# A nanobody interface with OLC1v1000770C1

The starting design was a 113-residue nanobody that the model could not place confidently on its target, OLC1v1000770C1 from Oldenlandia corymbosa var. corymbosa, possibly a single domain of that protein. All structures and binding effects described here came from computation rather than experiment.

Target sequence: MQLFVPVLANDHYYLYVFNMLDGRVEVLDNMDTAIKHNIPFVAKYGETYNFLVEPFARYANSQRAIVAYARLRKLKEPKIIDLPWSNSENKTDCAVYMMCHMKTYKAGVDGYNCGIPPIGRTTRQKDAHQNKLDKLRIKYLT

Starting nanobody: QVQLQESGGGLVQAGGSLRLSCAASGNIVSRYSMGWYRQAPGKEREFVAAIYTGGTTYYADSVKGRFTISRDNAKNTVYLQMNSLKPEDTAVYYCASLFNTYWGQGTQVTVSS

Predicted structure:
Amino acid sequence: MQLFVPVLANDHYYLYVFNMLDGRVEVLDNMDTAIKHNIPFVAKYGETYNFLVEPFARYANSQRAIVAYARLRKLKEPKIIDLPWSNSENKTDCAVYMMCHMKTYKAGVDGYNCGIPPIGRTTRQKDAHQNKLDKLRIKYLT
Amino acid sequence: QVQLQESGGGLVQAGGSLRLSCAASGNIVSRYSMGWYRQAPGKEREFVAAIYTGGTTYYADSVKGRFTISRDNAKNTVYLQMNSLKPEDTAVYYCASLFNTYWGQGTQVTVSS
């Protein structure tokens, strides 16, 4: 069972995923993850995880999810998922990325693919990426 | 359009002090969590310090106790006070928002032994 927690911080949407079977917590964020790996998690994402983890650990305990409870109590920070379609240049579509992630993400599956092609370096690749986002934007508005 | 401009870099002897400033052209210092990063030649850009919108600060272990980040919301400016400078602090220092939305051009800090 995965529980999705959308977060808005600094005009940016991103996603926490709580895996209540395994007590794992993951972050999906369309902004360029390469820079994030050189930044301590709390320095970028603040105290949000620390406020979220306690009620989810209590929920796991109330549901007798013993493995999840024990792991969540010890987990100091989430894992940031490396997203091939990440794009630190796109400041306006973060909600579209987040909704796509919520609809498609399954924890523990190698090769996660949300259907958005990687941004790439060529104009053709950039257009393909943006065209998919534009289609998703229309889809989510209707 | 938001622009970030760093200033206050220069050459200083080991043990010395510098104060870096980051002026923003938009009203983002009060609204966004801000940070300082640095990049030495041939190395990856690394985190130095952050200040959150609520005022909480965070530091890399290598600078803790020597550097202080602060902000002046009225001036839309973020500061980095650097004390007890070491040659290994030599780098280009960048101001940025913490979600990498806006970056400055960088200012050179050189610490001589």

Residues are numbered sequentially along each chain, not by an antibody scheme. Each candidate carried substitutions in the nanobody and was compared with the best design so far, called the reference.

## The three binding loops

The first candidate combined Tyr32Met in CDR1, Tyr52Arg in CDR2, and Leu98Lys and Phe99Thr in CDR3, none of which replaced a residue with known contacts. Predicted binding was weaker, and the nanobody still lacked a reliable position.

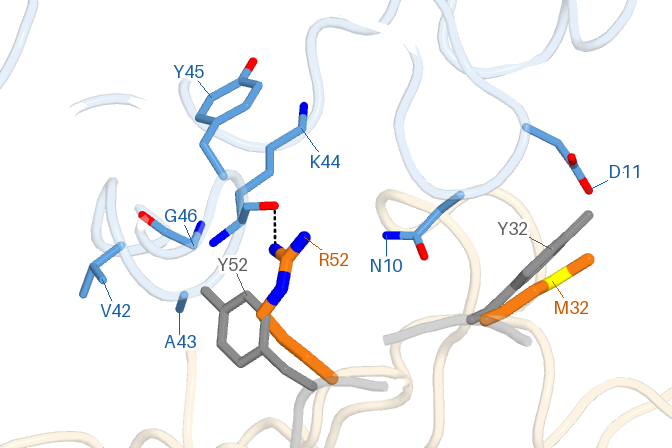
Tyr52Arg and Tyr32Met are shown with target Asn10, Asp11 and Ala43, with old side chains gray, new ones orange and target residues blue. Here and below, any dashes link polar atoms that lie close in one sampled model; the text follows the consensus of the predictions, so the two can differ.

Arg31Leu, Tyr52Leu, Leu98Phe and Phe99Tyr altered the same unplaced loops. They were predicted to impair binding, and no dependable complex emerged to show why.

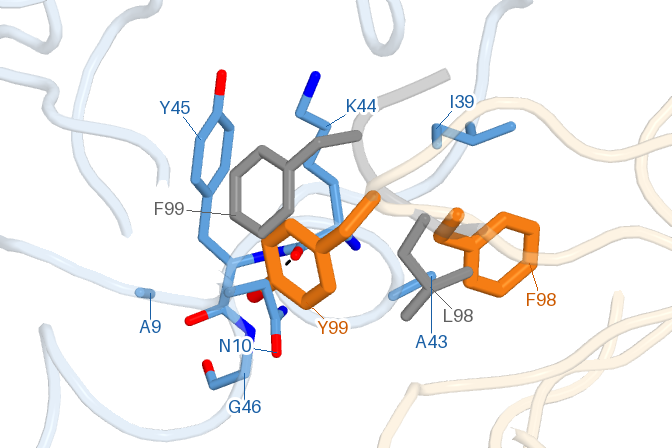
Phe99Tyr and Leu98Phe are shown with target Asn10, Ile39, Lys44 and Tyr45.

Ser33Tyr in CDR1 and Tyr58Arg in CDR2 also changed residues without established partners. This candidate was less likely to bind, by the model, and its placement stayed uncertain. The starting design remained the reference.

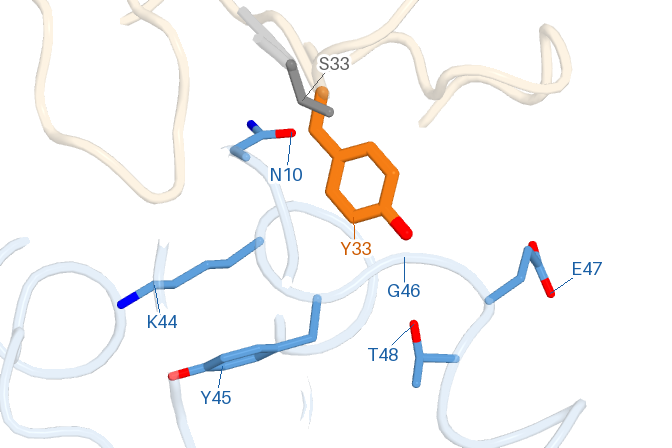
Ser33Tyr is shown with target Asn10 and Lys44 through Thr48.

Tyr32Phe and Tyr52His replaced two tyrosines whose contacts were likewise undefined. Predicted binding was much stronger, and the candidate became the reference. The nanobody now had a defined position: Phe32 lay against the target's loop residues Asn10 and Asp11, while His52 touched the target's helical Ala43 and hydrogen-bonded to its backbone. The compact, polar imidazole may have suited that backbone better than tyrosine, although neither substitution was tested alone.

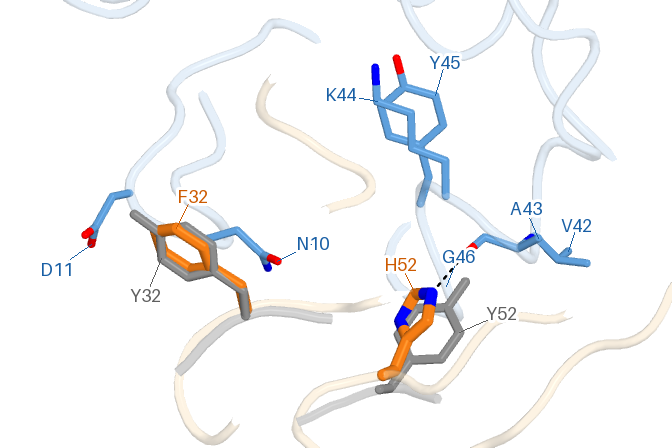
Tyr52His and Tyr32Phe are shown with target Asn10, Asp11 and Val42 through Gly46.

## Around the target's Asn10 and Ala43

Ser33Val replaced a serine that hydrogen-bonded to target Asn10 through both side chain and backbone. Phe99Asn accompanied it, replacing a ring nestled among target Ala9, Asn10, His12, Tyr14, Lys44 and Tyr45. The pair was predicted to weaken binding. Val33 only rested against Asn10, and Asn99 made just a hydrogen bond to that residue's backbone, probably a poor exchange for broad aromatic packing.

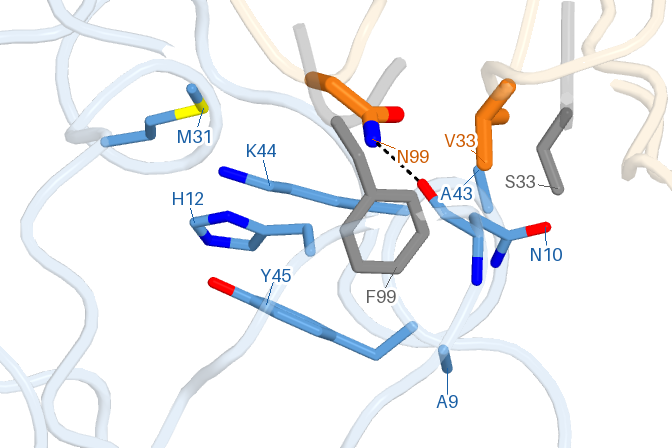
Phe99Asn and Ser33Val are shown with target Asn10, His12, Lys44 and Tyr45.

Ala50Phe and His52Ile changed CDR2, where the alanine grazed target Ala43 and the histidine bonded to its backbone. By the model, the candidate was far less likely to bind, and it could no longer be placed reliably. Isoleucine cannot form a side-chain hydrogen bond, and phenylalanine may have crowded the helix.

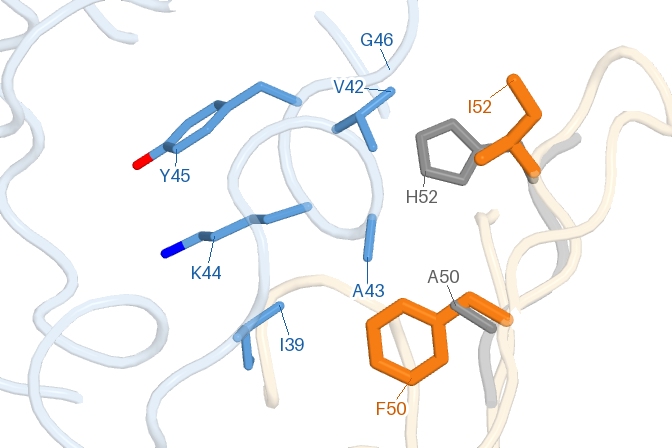
His52Ile and Ala50Phe are shown with target Ile39 and Val42 through Gly46.

Phe32Leu and Thr53Arg replaced the ring against target Asn10 and Asp11 and a threonine at the edge of Asn10. Predicted binding was weaker. Leu32 reached only Asn10 and Arg53 found no consistent partner, suggesting that a ring covered this loop better. The reference was unchanged.

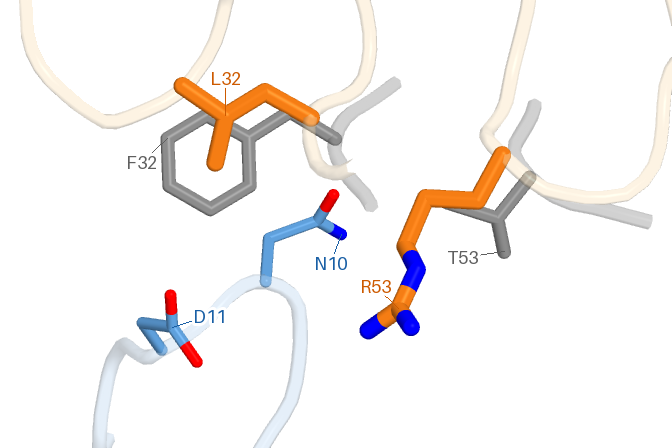
Phe32Leu and Thr53Arg are shown with target Asn10 and Asp11.

## The Asp11 and Lys91 edges

The next candidate combined Arg31Lys, Ser33Asn, Thr101Asn and Tyr102Glu. In the reference, Arg31 formed a salt bridge with target Asp11, and Ser33 bonded to target Asn10. Thr101 touched target Met31 and hydrogen-bonded to Ser88 and Lys91, while Tyr102 leaned on that lysine. Together, the substitutions were predicted to strengthen binding, and all were carried forward.

Glu102 formed a salt bridge with target Lys91, and Asn101 kept the threonine's contacts while adding target Thr33. Asn33 retained the backbone bond to Asn10, but Lys31 lost the Asp11 bridge. The CDR3 gains plausibly outweighed that loss, though individual contributions were not separated.

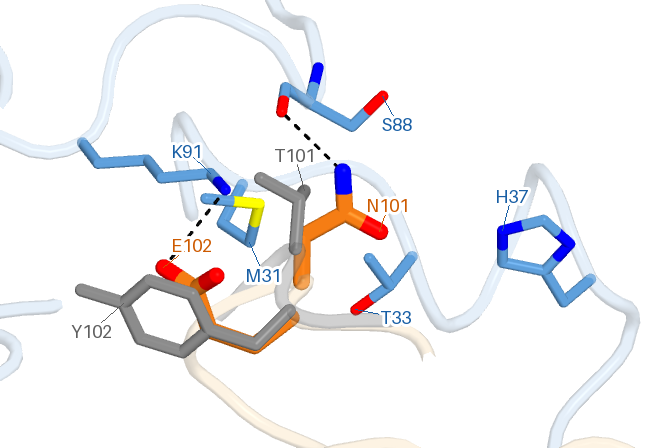
Thr101Asn and Tyr102Glu are shown with target Met31, Thr33, Ser88 and Lys91.

Phe32Tyr and Glu102Tyr changed the ring on target Asn10 and Asp11 and the glutamate paired with target Lys91. Predicted binding was essentially unchanged, so the reference was kept. Tyr32 preserved the packing and added a hydrogen bond to Asp11, whereas Tyr102 simply lay against Lys91. The effects may have cancelled, or both may have been small.

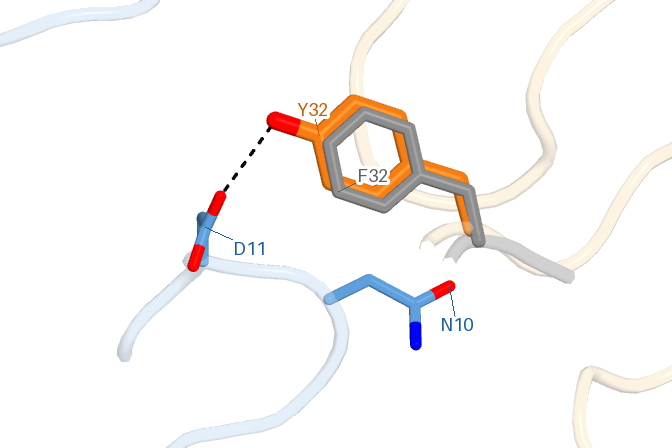
Phe32Tyr is shown with target Asn10 and Asp11.

## Aromatic contacts and their neighbours

Phe32Ser and Tyr58Arg replaced the ring on the target's Asn10 loop and another on its helical Val42 and Ala43. They were predicted to impair binding severely, and the complex lost its defined arrangement. Removing two flat packing surfaces at once was the likely cause.

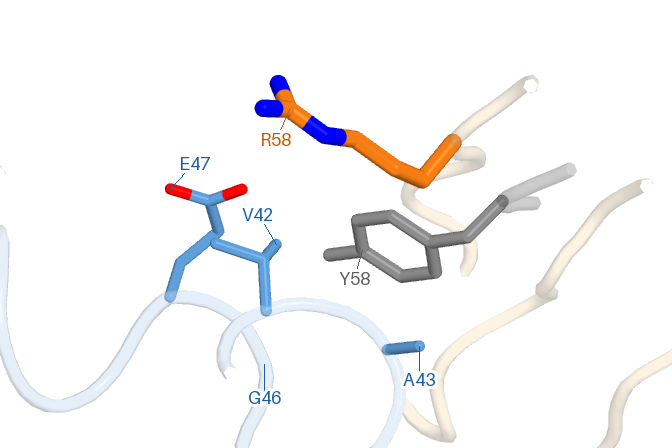
Tyr58Arg is shown with target Val42, Ala43, Gly46 and Glu47.

His52Asn and Phe99Tyr altered the hydrogen bond to target Ala43 and the ring in the pocket around target His12 and Tyr14. Predicted binding was much weaker. Tyr99 kept the pocket contacts and bonded to the backbone of target Lys44, but Asn52 merely brushed target Glu47, and the nanobody's Asn100 lost its bond to target Asn10. Losing the Ala43 bond may have mattered, though a cost from the added hydroxyl could not be excluded.

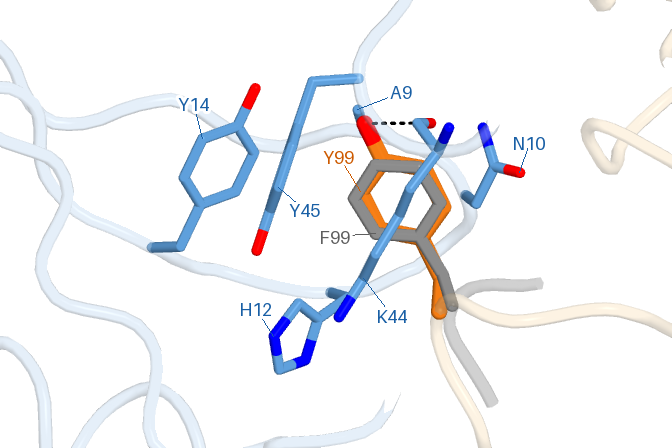
Phe99Tyr is shown with target His12, Tyr14, Lys44 and Tyr45.

Tyr58Phe, Phe99Trp, Asn100Lys and Asn101Pro came together. The original residues respectively touched target Val42 and Ala43, occupied the pocket, bonded to the Asn10 backbone, and engaged Met31, Thr33, Ser88 and Lys91. The model made this candidate less likely to bind. Both new rings kept the old packing, Lys100 bonded to the backbones of target Asp11 and Lys91 instead of Asn10, and the framework gained contacts with target His37. Pro101, however, lost target Met31 and Ser88, and its rigidity may have distorted CDR3.

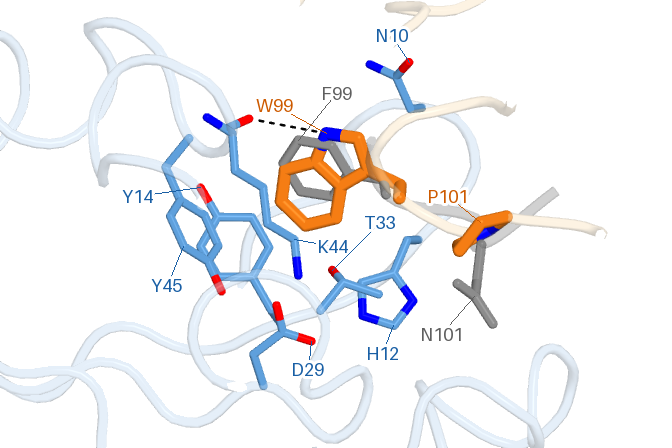
Phe99Trp and Asn101Pro are shown with target His12, Tyr14, Thr33 and Lys44.

Asn33Ser and Thr53Tyr changed an asparagine bonded to and resting on target Asn10, and a threonine that skimmed it. The pair was predicted to weaken binding sharply. Ser33 kept only the backbone bond and Tyr53 added no real contact, while His52 lost its bond to target Ala43 and Asn101 left target Met31. Since serine had served in an earlier reference, the bulky tyrosine may have shifted the interface.

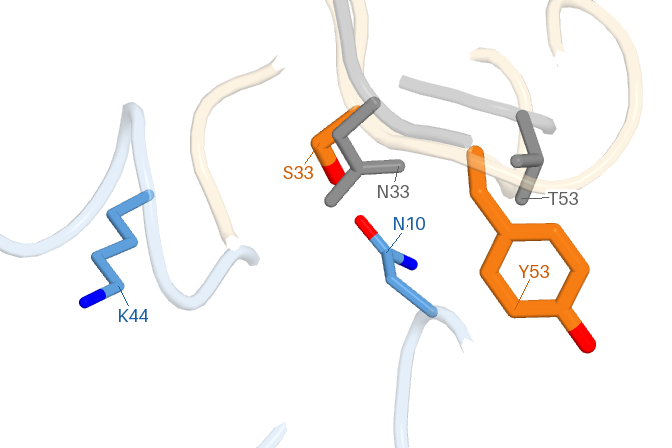
Asn33Ser and Thr53Tyr are shown with target Asn10 and Lys44.

## CDR3 and the adjoining CDR1 contacts

Phe99Glu and Asn101Ser replaced the pocket ring and the asparagine spanning target Met31, Thr33, Ser88 and Lys91. Predicted binding was far weaker, and the reference again stood. Glu99 made only a hydrogen bond to target Asn10, Ser101 scarcely reached target His37, and CDR1 lost contacts with the Asn10 loop. A carboxylate probably suited the largely aromatic pocket poorly.

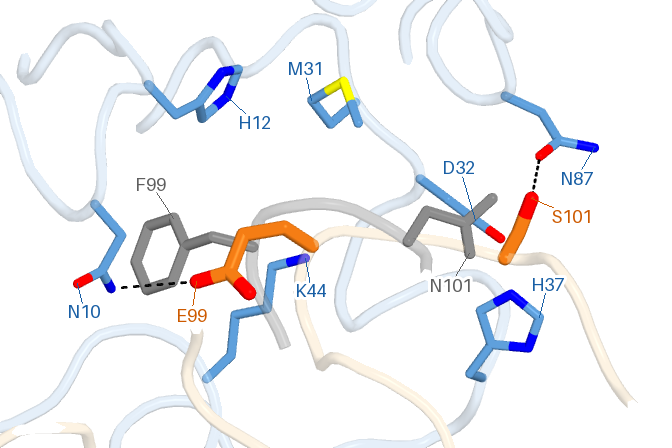
Phe99Glu and Asn101Ser are shown with target Asn10, His12, His37 and Lys44.

Lys31Arg and Leu98Val changed a lysine that grazed target Asn10 and a leucine that lay against target Ile39 and Lys44, its backbone bonded to target Thr33. They were predicted to improve binding, and this candidate became the reference. Arg31 restored the salt bridge with target Asp11, while Val98 kept the leucine's contacts. Arginine's long reach and broad charged group offered a plausible explanation, but the valine may also have contributed.

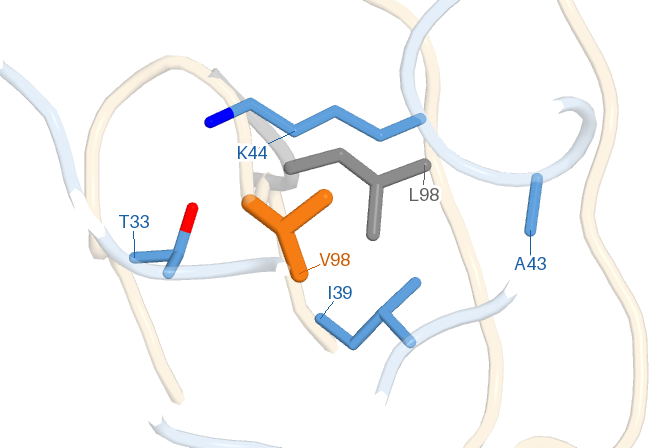
Leu98Val is shown with target Thr33, Ile39, Ala43 and Lys44.

Phe99Asp and Asn101Lys put charges in place of the pocket ring and the asparagine on target Met31, Thr33 and Ser88. The candidate was much less likely to bind, by the model. Asp99 made only glancing contacts, Lys101 turned toward target Asp11 and Lys91, and Val98 lost target Thr33 and Ile39. As with glutamate, a poorly filled pocket may have unsettled the surrounding loop.

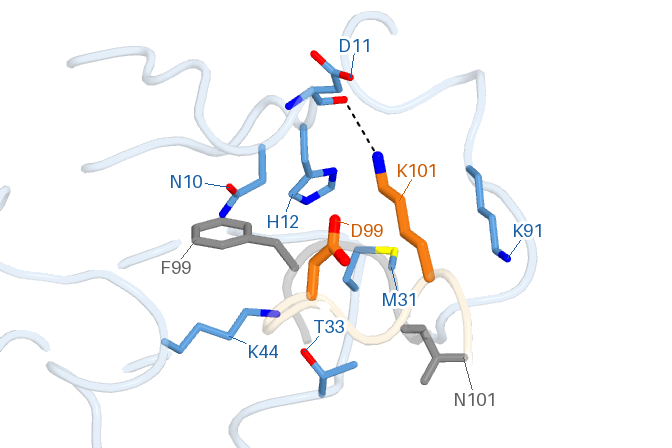
Asn101Lys and Phe99Asp are shown with target Asp11, His12, Met31 and Lys91.

Arg31Lys, Phe32Ile, Tyr58Trp and Phe99Leu altered the bridge to target Asp11, the ring beside it, a tyrosine now touching target Val42 and hydrogen-bonded to Glu47, and the pocket ring. Predicted binding weakened greatly. Neither Lys31 nor Ile32 engaged Asp11, Trp58 packed without the Glu47 bond, and Leu99 kept most pocket contacts but missed Asn10. These losses probably added up.

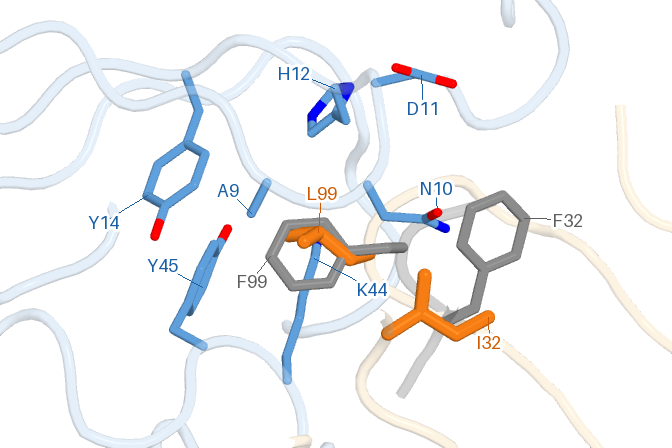
Phe99Leu and Phe32Ile are shown with target Asn10, Asp11, His12 and Tyr14.

Phe32Leu, Asn33Phe, Ala50Tyr and Phe99Tyr changed two residues on the target's Asn10 loop, the alanine near target Ala43, and the pocket ring. They were predicted to impair binding heavily, and the nanobody could not be positioned with confidence. Large rings at positions 33 and 50 may have left too little room for the target.

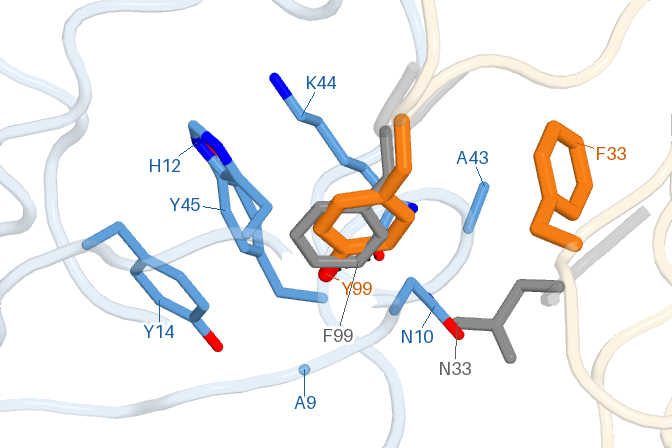
Phe99Tyr and Asn33Phe are shown with target Asn10, His12, Ala43 and Tyr45.

## The assembled interface

The best design overall was the reference produced by Lys31Arg and Leu98Val. It differed from the start by Tyr32Phe, Ser33Asn, Tyr52His, Leu98Val, Thr101Asn and Tyr102Glu, and it had a confidently modelled interface and much stronger predicted binding.

Final nanobody: QVQLQESGGGLVQAGGSLRLSCAASGNIVSRFNMGWYRQAPGKEREFVAAIHTGGTTYYADSVKGRFTISRDNAKNTVYLQMNSLKPEDTAVYYCASVFNNEWGQGTQVTVSS

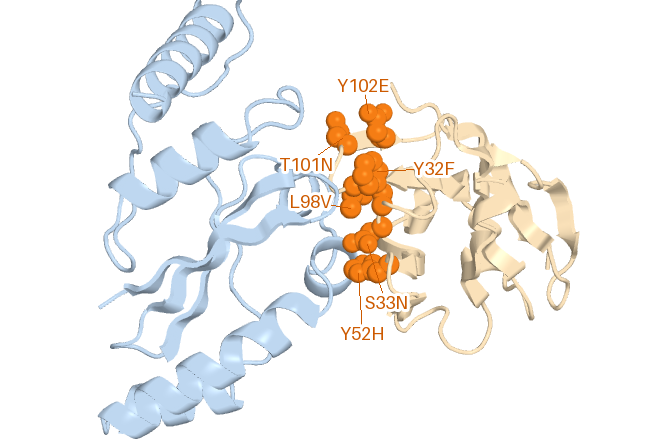
The final complex is shown with the target pale blue, the nanobody pale orange, and side chains that differ from the start as orange spheres.

The predictions favored a central Phe99 in the target pocket formed by Ala9, Asn10, His12, Tyr14, Lys44 and Tyr45. On the target's Asn10 and Asp11 loop, they favored arginine at nanobody position 31, phenylalanine or possibly tyrosine at 32, and compact polar residues at 33 and 100. Along the target's helix, they favored His52 bonded to the Ala43 backbone and Tyr58 against Val42 and Glu47. Val98 supplied nonpolar packing on target Ile39, Asn101 bonded to the backbone of target Ser88, and Glu102 paired with target Lys91, although that bridge appeared dispensable alongside Tyr32. The framework's Tyr37, Phe47 and Trp103 covered the target surface from His37 to Ala43.

The predictions disfavored candidates with small polar or acidic residues at 99, non-aromatic residues at 32, replacements for His52, or bulky side chains at 33, 50 and 53. Because substitutions always came in groups, these preferences remained inferences from combined changes.